Designing a minibinder against ureidoglycolate lyase

The target is ureidoglycolate lyase from a Candidatus Competibacteraceae bacterium.

Target sequence: MSDRQIHLRPLTAAAFLPFGQVIAAGCGVSSSANGGNAERFDALATLAHAPVATTPTMAVYRAQPMSLPFTIQLLERHPHSSQAFIPMTVDQFIVITALATTQGDADLGTLKAFIGERGQGINYRPGIWHYPIVVLHQQADLLMFMWEAETDNCIFQNLPQPITITA

Starting binder sequence: MSRKTRAKMRRLARSAMRAMMQIFQQLQQAMREAGGGNDDAEEMMEMFNELREMMLDFYSEMMRYLDEEEEEEEE

This is the structural model for those sequences.
Amino acid sequence: MSDRQIHLRPLTAAAFLPFGQVIAAGCGVSSSANGGNAERFDALATLAHAPVATTPTMAVYRAQPMSLPFTIQLLERHPHSSQAFIPMTVDQFIVITALATTQGDADLGTLKAFIGERGQGINYRPGIWHYPIVVLHQQADLLMFMWEAETDNCIFQNLPQPITITA
Amino acid sequence: MSRKTRAKMRRLARSAMRAMMQIFQQLQQAMREAGGGNDDAEEMMEMFNELREMMLDFYSEMMRYLDEEEEEEEE
Repeated sequence: MSDRQIHLRPLTAAAFLPFGQVIAAGCGVSSSANGGNAERFDALATLAHAPVATTPTMAVYRAQPMSLPFTIQLLERHPHSSQAFIPMTVDQFIVITALATTQGDADLGTLKAFIGERGQGINYRPGIWHYPIVVLHQQADLLMFMWEAETDNCIFQNLPQPITITA
Repeated sequence: MSRKTRAKMRRLARSAMRAMMQIFQQLQQAMREAGGGNDDAEEMMEMFNELREMMLDFYSEMMRYLDEEEEEEEE
């Protein structure tokens, strides 16, 4: 059976806008800080949450590397919270994401794969479908921030067919 | 069923799904790196595909069950 293929595109704030924000220097609104010794870039991310997701949580996500191409078979989403990932030791990583339909299912027509680099983080808006962050070349760490809830804030969906991520 | 027990069951089910996804990723990589003997690799991937579908069905059923239990207690 033929599988659908998705090609990588550069991670940019403009291209990622439907899904969330890119967290990086050069994004947002810049201003001088610390008496001129620093530059500050504001309004990078909205760390949104539903009232039920009351617990701000920071964690380190340690990922094993994968090689391209690879397939995905399952997506997840967090309906009650944004979710940010900030590279700590990552060199290159892959973000795979889709919008939800009005019914909440993954809108596979919007599925995109982005390649990001050291110095770029992301923040998914609440309810955005995604695959776990994939790192390339070597094991690497990312800082993760989200709001957690006592109820389940993680929904999974099988893809009707495997989708191949390729350069 | 208590609220504490329901929370634990949700947490365990989510952890199992995440572990399965990680195992499947690692299996793909190992089979690509090995190269030869692709018939055995294909059988193993089919087996894991079947497991993935079963686990998602179980996860969905458990979440539905736990949601119904929570509603009954709140009434």

Every structure and binding effect described here was predicted by computer, and none was measured in a laboratory.

The first mutant was F24P/M63Y. In the starting binder, F24 on helix 1 had no lasting contact with the target, while M63 on helix 2 rested against the target's D152. Predicted affinity was lower, and no reliable complex emerged. Proline in mid-helix probably disturbed the backbone, although the tyrosine may have contributed too.

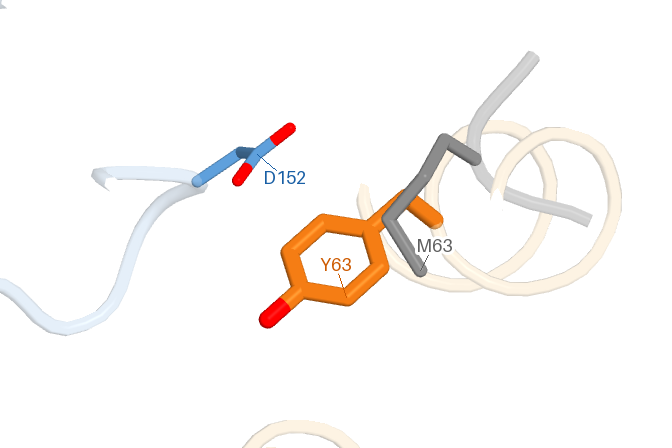
M63Y beside the target's D152, with the old side chain in gray, the new one in orange and target residues in blue. In every panel, a dashed line is a polar contact in that particular model; the text counts only contacts that most of the models share.

Next came R32V, at a helix 1 position that only grazed the target's L68 and P69. Computed binding was essentially unchanged, and the starting design remained the current lead. Valine made no persistent contact, so the arginine had apparently contributed little.

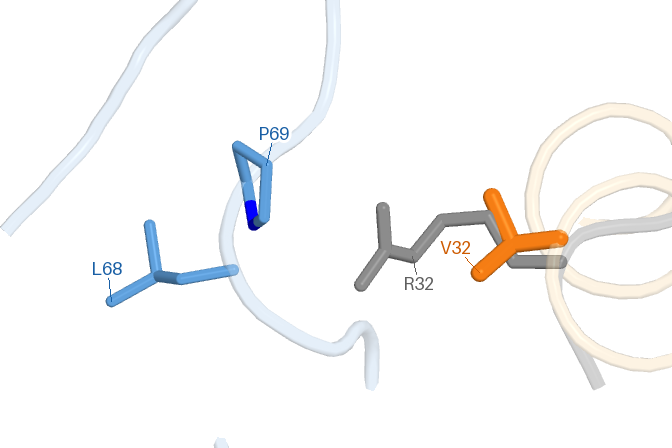
R32V with the target's L68 and P69.

F24Y/Y59E combined a substitution at F24 with one on helix 2, where Y59 hydrogen-bonded to the target's D152 and the backbone of C154, and lay against F156. This mutant underperformed in silico and could not be placed with confidence. Glutamate would remove the ring and bring a negative charge near D152, a plausible cause, though the pair did not isolate it.

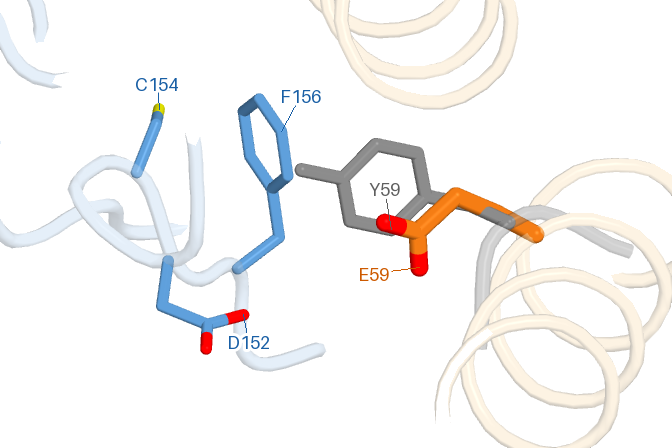
Y59E with the target's D152, C154 and F156.

F24S then replaced the uninvolved phenylalanine with a small polar residue. The mutant was predicted to bind about as well as the current lead and was not kept. Serine also stayed clear of the target, while the binder's R32 picked up hydrogen bonds to the backbone of S67 and P69. In this pose, the ring seemed dispensable.

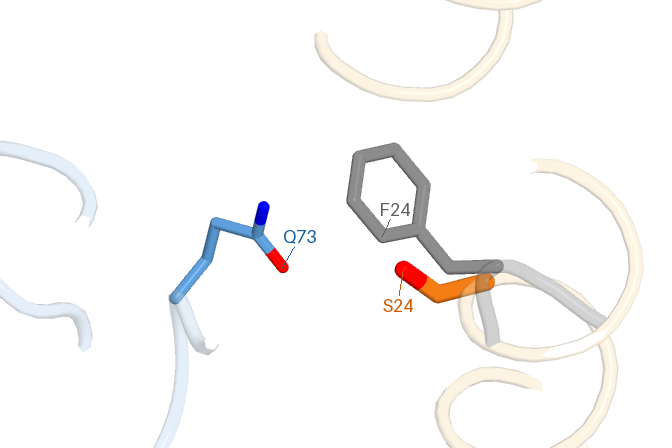
F24S near the target's Q73.

Y59L changed only the tyrosine that touched the target's D152, C154 and F156. Computed binding went down sharply, leaving no trustworthy pose. Leucine is hydrophobic but has neither a flat ring nor a hydroxyl, which suggests that a greasy side chain alone could not do this job.

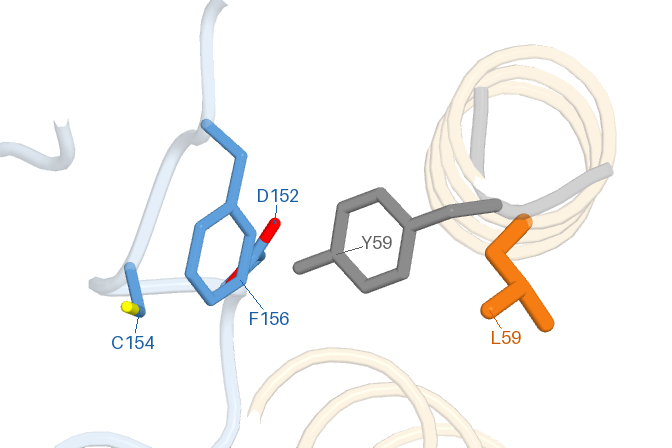
Y59L with the target's D152, C154 and F156.

M21F altered a helix 1 methionine nestled among the target's L74, Y131, P132 and F156. It was predicted to bind more tightly and became the current lead. The binder shifted, and F21 now met L74 and N158. The binder's Q25 traded M66 and Y131 for a hydrogen bond to T71, its R18 reached F156, and its M45 reached P162. A rigid ring may suit this largely hydrophobic patch better than a flexible chain, though the shift makes the gain hard to assign to one contact.

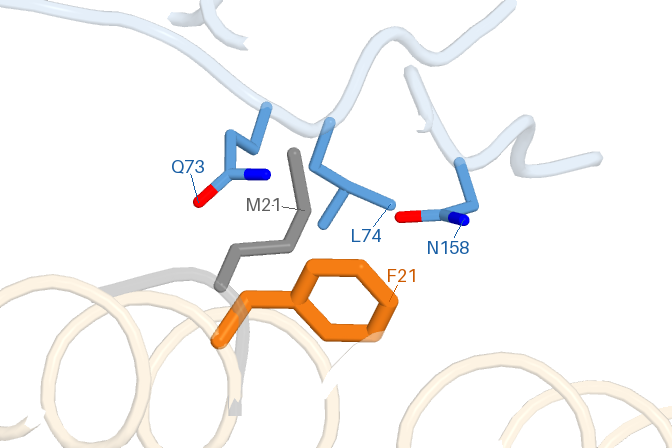
M21F with the target's Q73, L74 and N158, the old binder superimposed on the new pose.

F48W enlarged a helix 2 residue that had no regular contact with the target. Predicted affinity was much lower, and the modelling found no dependable complex. Interface contacts did not explain this; perhaps the larger ring disturbed the fit between the binder's own helices.

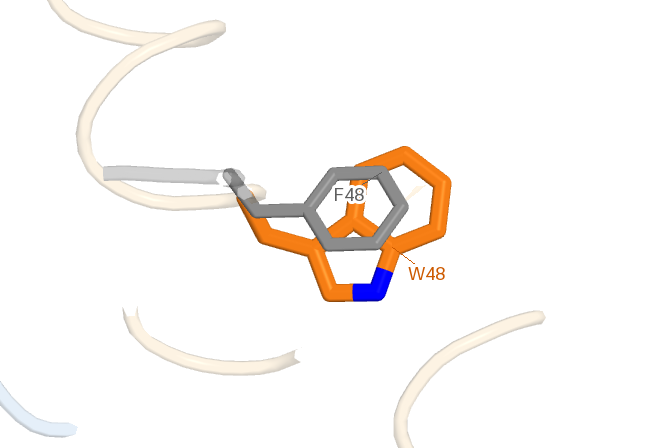
F48W, with no target residue near enough to be drawn.

Q25L/L56F changed both helices. Q25 had been hydrogen-bonding to the side chain and backbone of the target's T71, and L56 had leaned on F156 and N158. The pair was expected to reduce affinity, and its placement was uncertain. Leucine cannot form the glutamine's hydrogen bonds, and phenylalanine may have been too bulky at 56, so either could have been responsible.

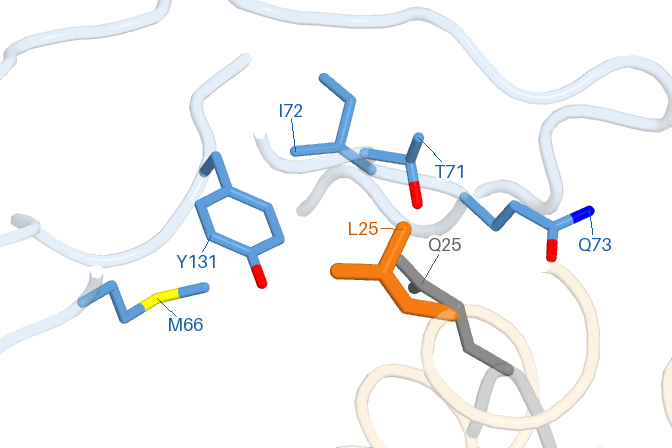
Q25L with target residues including M66, T71 and Y131, the mutant superimposed on the earlier design's pose.

Q25K/R52L replaced the same partner of T71, along with R52 on helix 2, which touched and hydrogen-bonded to the target's N158. This mutant was predicted to bind far more weakly, with no convincing pose. Lysine cannot accept a hydrogen bond as glutamine can, and leucine's side chain forms none, so polar contacts may have suffered on both helices.

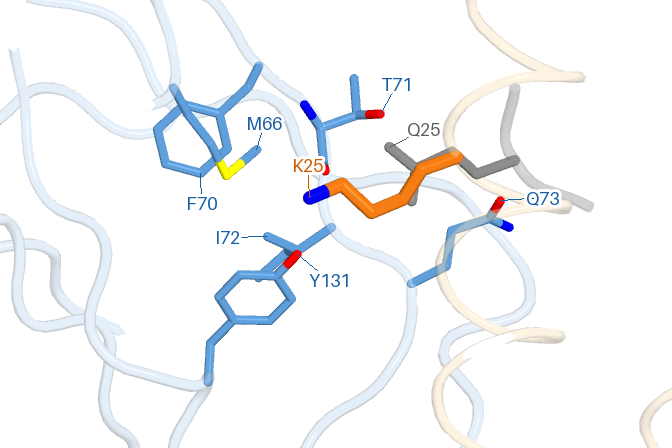
Q25K with target residues including M66, T71 and Y131, the mutant overlaid on the earlier design's pose.

R52S put a much shorter residue in place of the arginine bonded to N158. It outperformed the current lead in silico and was carried forward. Serine kept a hydrogen bond to N158, and the binder moved again. Its M17 gained the target's L74 and its F21 gained E76 and Y131, while R3 and R10 let go of E150 and R18 left F156. A small polar side chain probably allowed a snugger fit over the hydrophobic patch without giving up the asparagine.

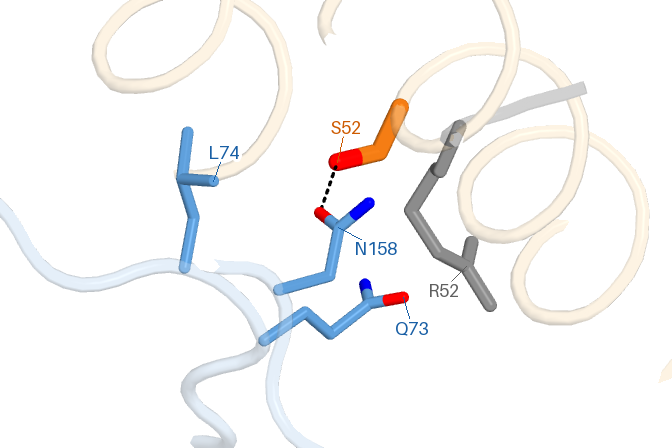
R52S with the target's Q73, L74 and N158.

R14M/R18K changed two arginines on helix 1: R14 lay against the target's C154, and R18 formed a salt bridge with E76. Computed binding fell steeply. Yet methionine still touched C154, and lysine kept the salt bridge. Elsewhere, the binder's M17 lost L74 and F21 lost E76, while Y59 and M63 regained D152, and the binder's D67 no longer sat close to that like charge. Looser packing along helix 1 might have mattered, but these mixed changes did not readily explain so large a drop.

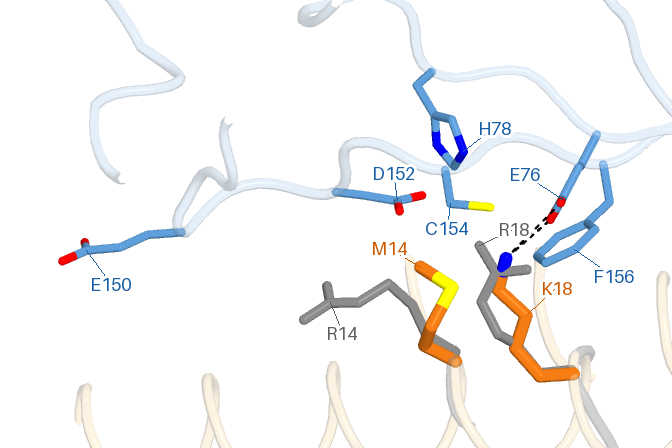
R14M/R18K with target residues including E76, C154 and F156.

L56V trimmed the helix 2 leucine that sat against the target's F156, Q157 and N158. Predicted affinity was higher, and this mutant became the current lead. Valine retained F156 and N158, and farther along the helix Y59 recovered its hydrogen bond to D152 and M63 its contact there. The shorter hydrophobic side chain may have let helix 2 settle more comfortably against the target strand.

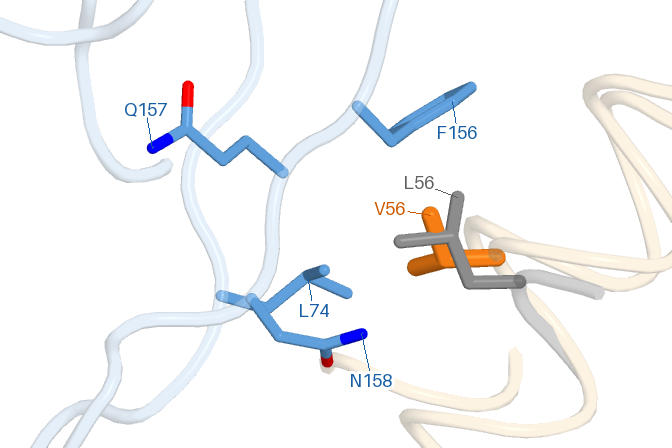
L56V with the target's L74, F156, Q157 and N158.

F24V returned to a phenylalanine that by now rested on the target's T71 and Q73. The mutant underperformed badly in silico. Valine only brushed Q73, and although the binder's Q29 gained a hydrogen bond to S67, M17 lost L74 and F21 lost E76. Serine had been tolerated here in the starting design, so the ring probably became important only once the binder had shifted. Valine's poor fit to helices may have added to the cost.

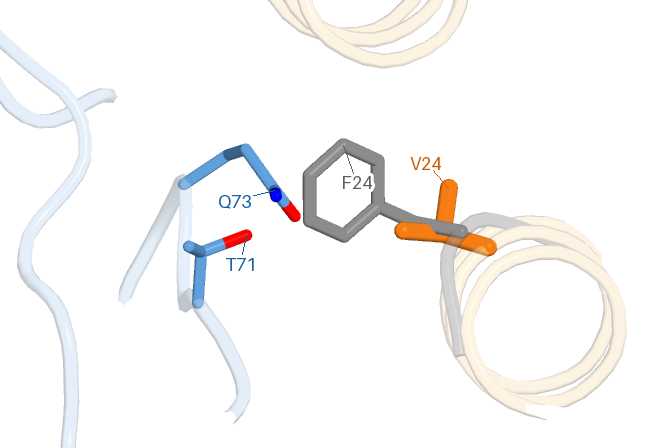
F24V with the target's T71 and Q73.

V56W placed the largest side chain where valine touched the target's F156 and N158. It was expected to reduce affinity greatly, and no credible complex was found. The likely reason was lack of room, in keeping with the earlier result for valine over leucine.

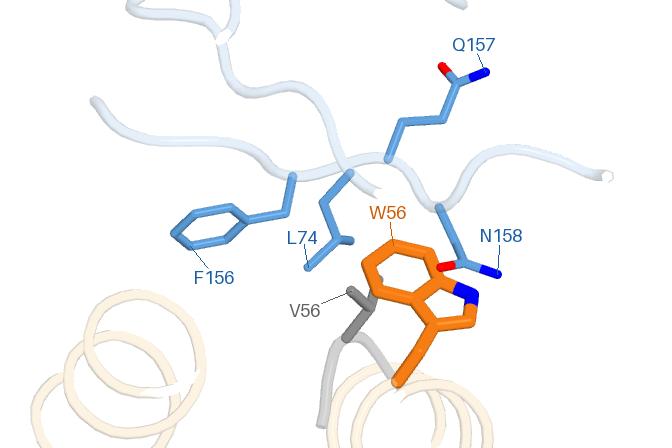
V56W with the target's L74, F156, Q157 and N158.

N49R lengthened a helix 2 residue that had only glancing contact with the target's Q73 and P162. Predicted affinity stayed about level, so the current lead was retained. Arginine hydrogen-bonded to the backbone of P160 and lay against P162. Such contacts at the rim may earn only enough to pay for ordering a long, flexible side chain.

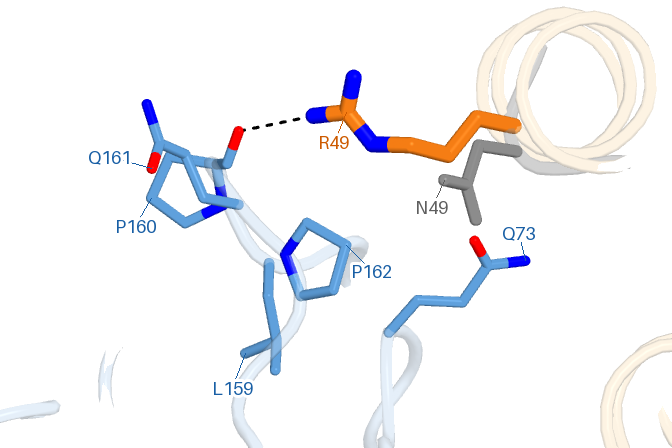
N49R with target residues including Q73, P160 and P162.

R18Y/D67K replaced the arginine salt-bridged to the target's E76, together with a helix 2 aspartate that had no consistent target contact. Computed binding went up, and both substitutions were carried forward. Y18 hydrogen-bonded to E76 and laid its ring against E76 and F156, while K67 made no stable contact. Tyrosine plausibly served the polar and aromatic neighbours at once. However, reversing the charge at 67 could also have helped near the acidic D152, and neither substitution was tested alone.

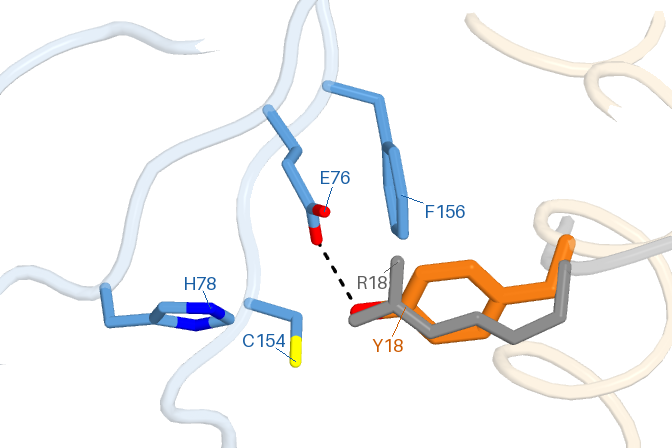
R18Y with the target's E76, H78, C154 and F156.

V56Q introduced a polar side chain in place of the valine against the target's F156 and N158. The mutant was predicted to bind much more weakly. Glutamine did form hydrogen bonds, to the backbone of both residues and to the N158 side chain, and the binder's R10 and Q29 gained outlying contacts. But M17 lost L74, Y18 lost F156, and F21 lost L75. The longer residue seemed to buy its hydrogen bonds at the expense of central hydrophobic packing.

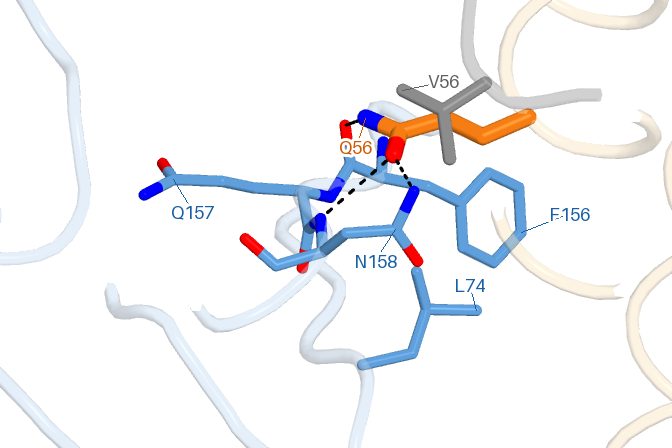
V56Q with the target's L74, F156, Q157 and N158.

The best design overall was therefore R18Y/M21F/R52S/L56V/D67K. Its predicted affinity was far higher than that of the starting binder, and its interface was modelled with confidence.

Final binder sequence: MSRKTRAKMRRLARSAMYAMFQIFQQLQQAMREAGGGNDDAEEMMEMFNELSEMMVDFYSEMMRYLKEEEEEEEE

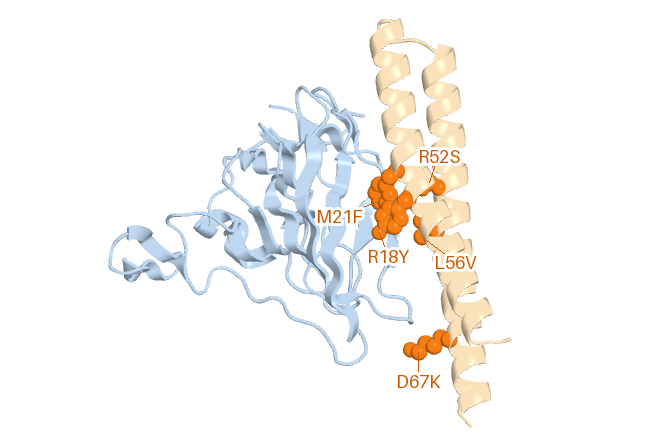
The final complex, with the target in pale blue, the binder in pale orange and the side chains that differ from the start as orange spheres.

For this target, the predictions favored close hydrophobic packing around L74, Y131, P132 and F156. On the binder, that meant phenylalanine at 21, supported by M17, and a small hydrophobic residue, valine, at 56. Tyrosine at 18 linked this centre to the target's E76, though its benefit was seen only together with K67. In the final pose, the ring of F24 against Q73 was also worth keeping.

Around that centre, the predictions favored well-fitted polar groups: serine at 52 for the target's N158, and tyrosine at 59 for D152 and the C154 backbone. The best design also retained Q25 and Q28, hydrogen-bonded to Y131 and T71 respectively, although Q25 was only changed in pairs and Q28 was never varied. Substitutions at the rim positions 32 and 49 made little difference. The predictions argued against bulky or long polar residues at 56, tryptophan at 48, loss of the tyrosine at 59, and extra hydrogen bonds that come at the cost of the hydrophobic centre.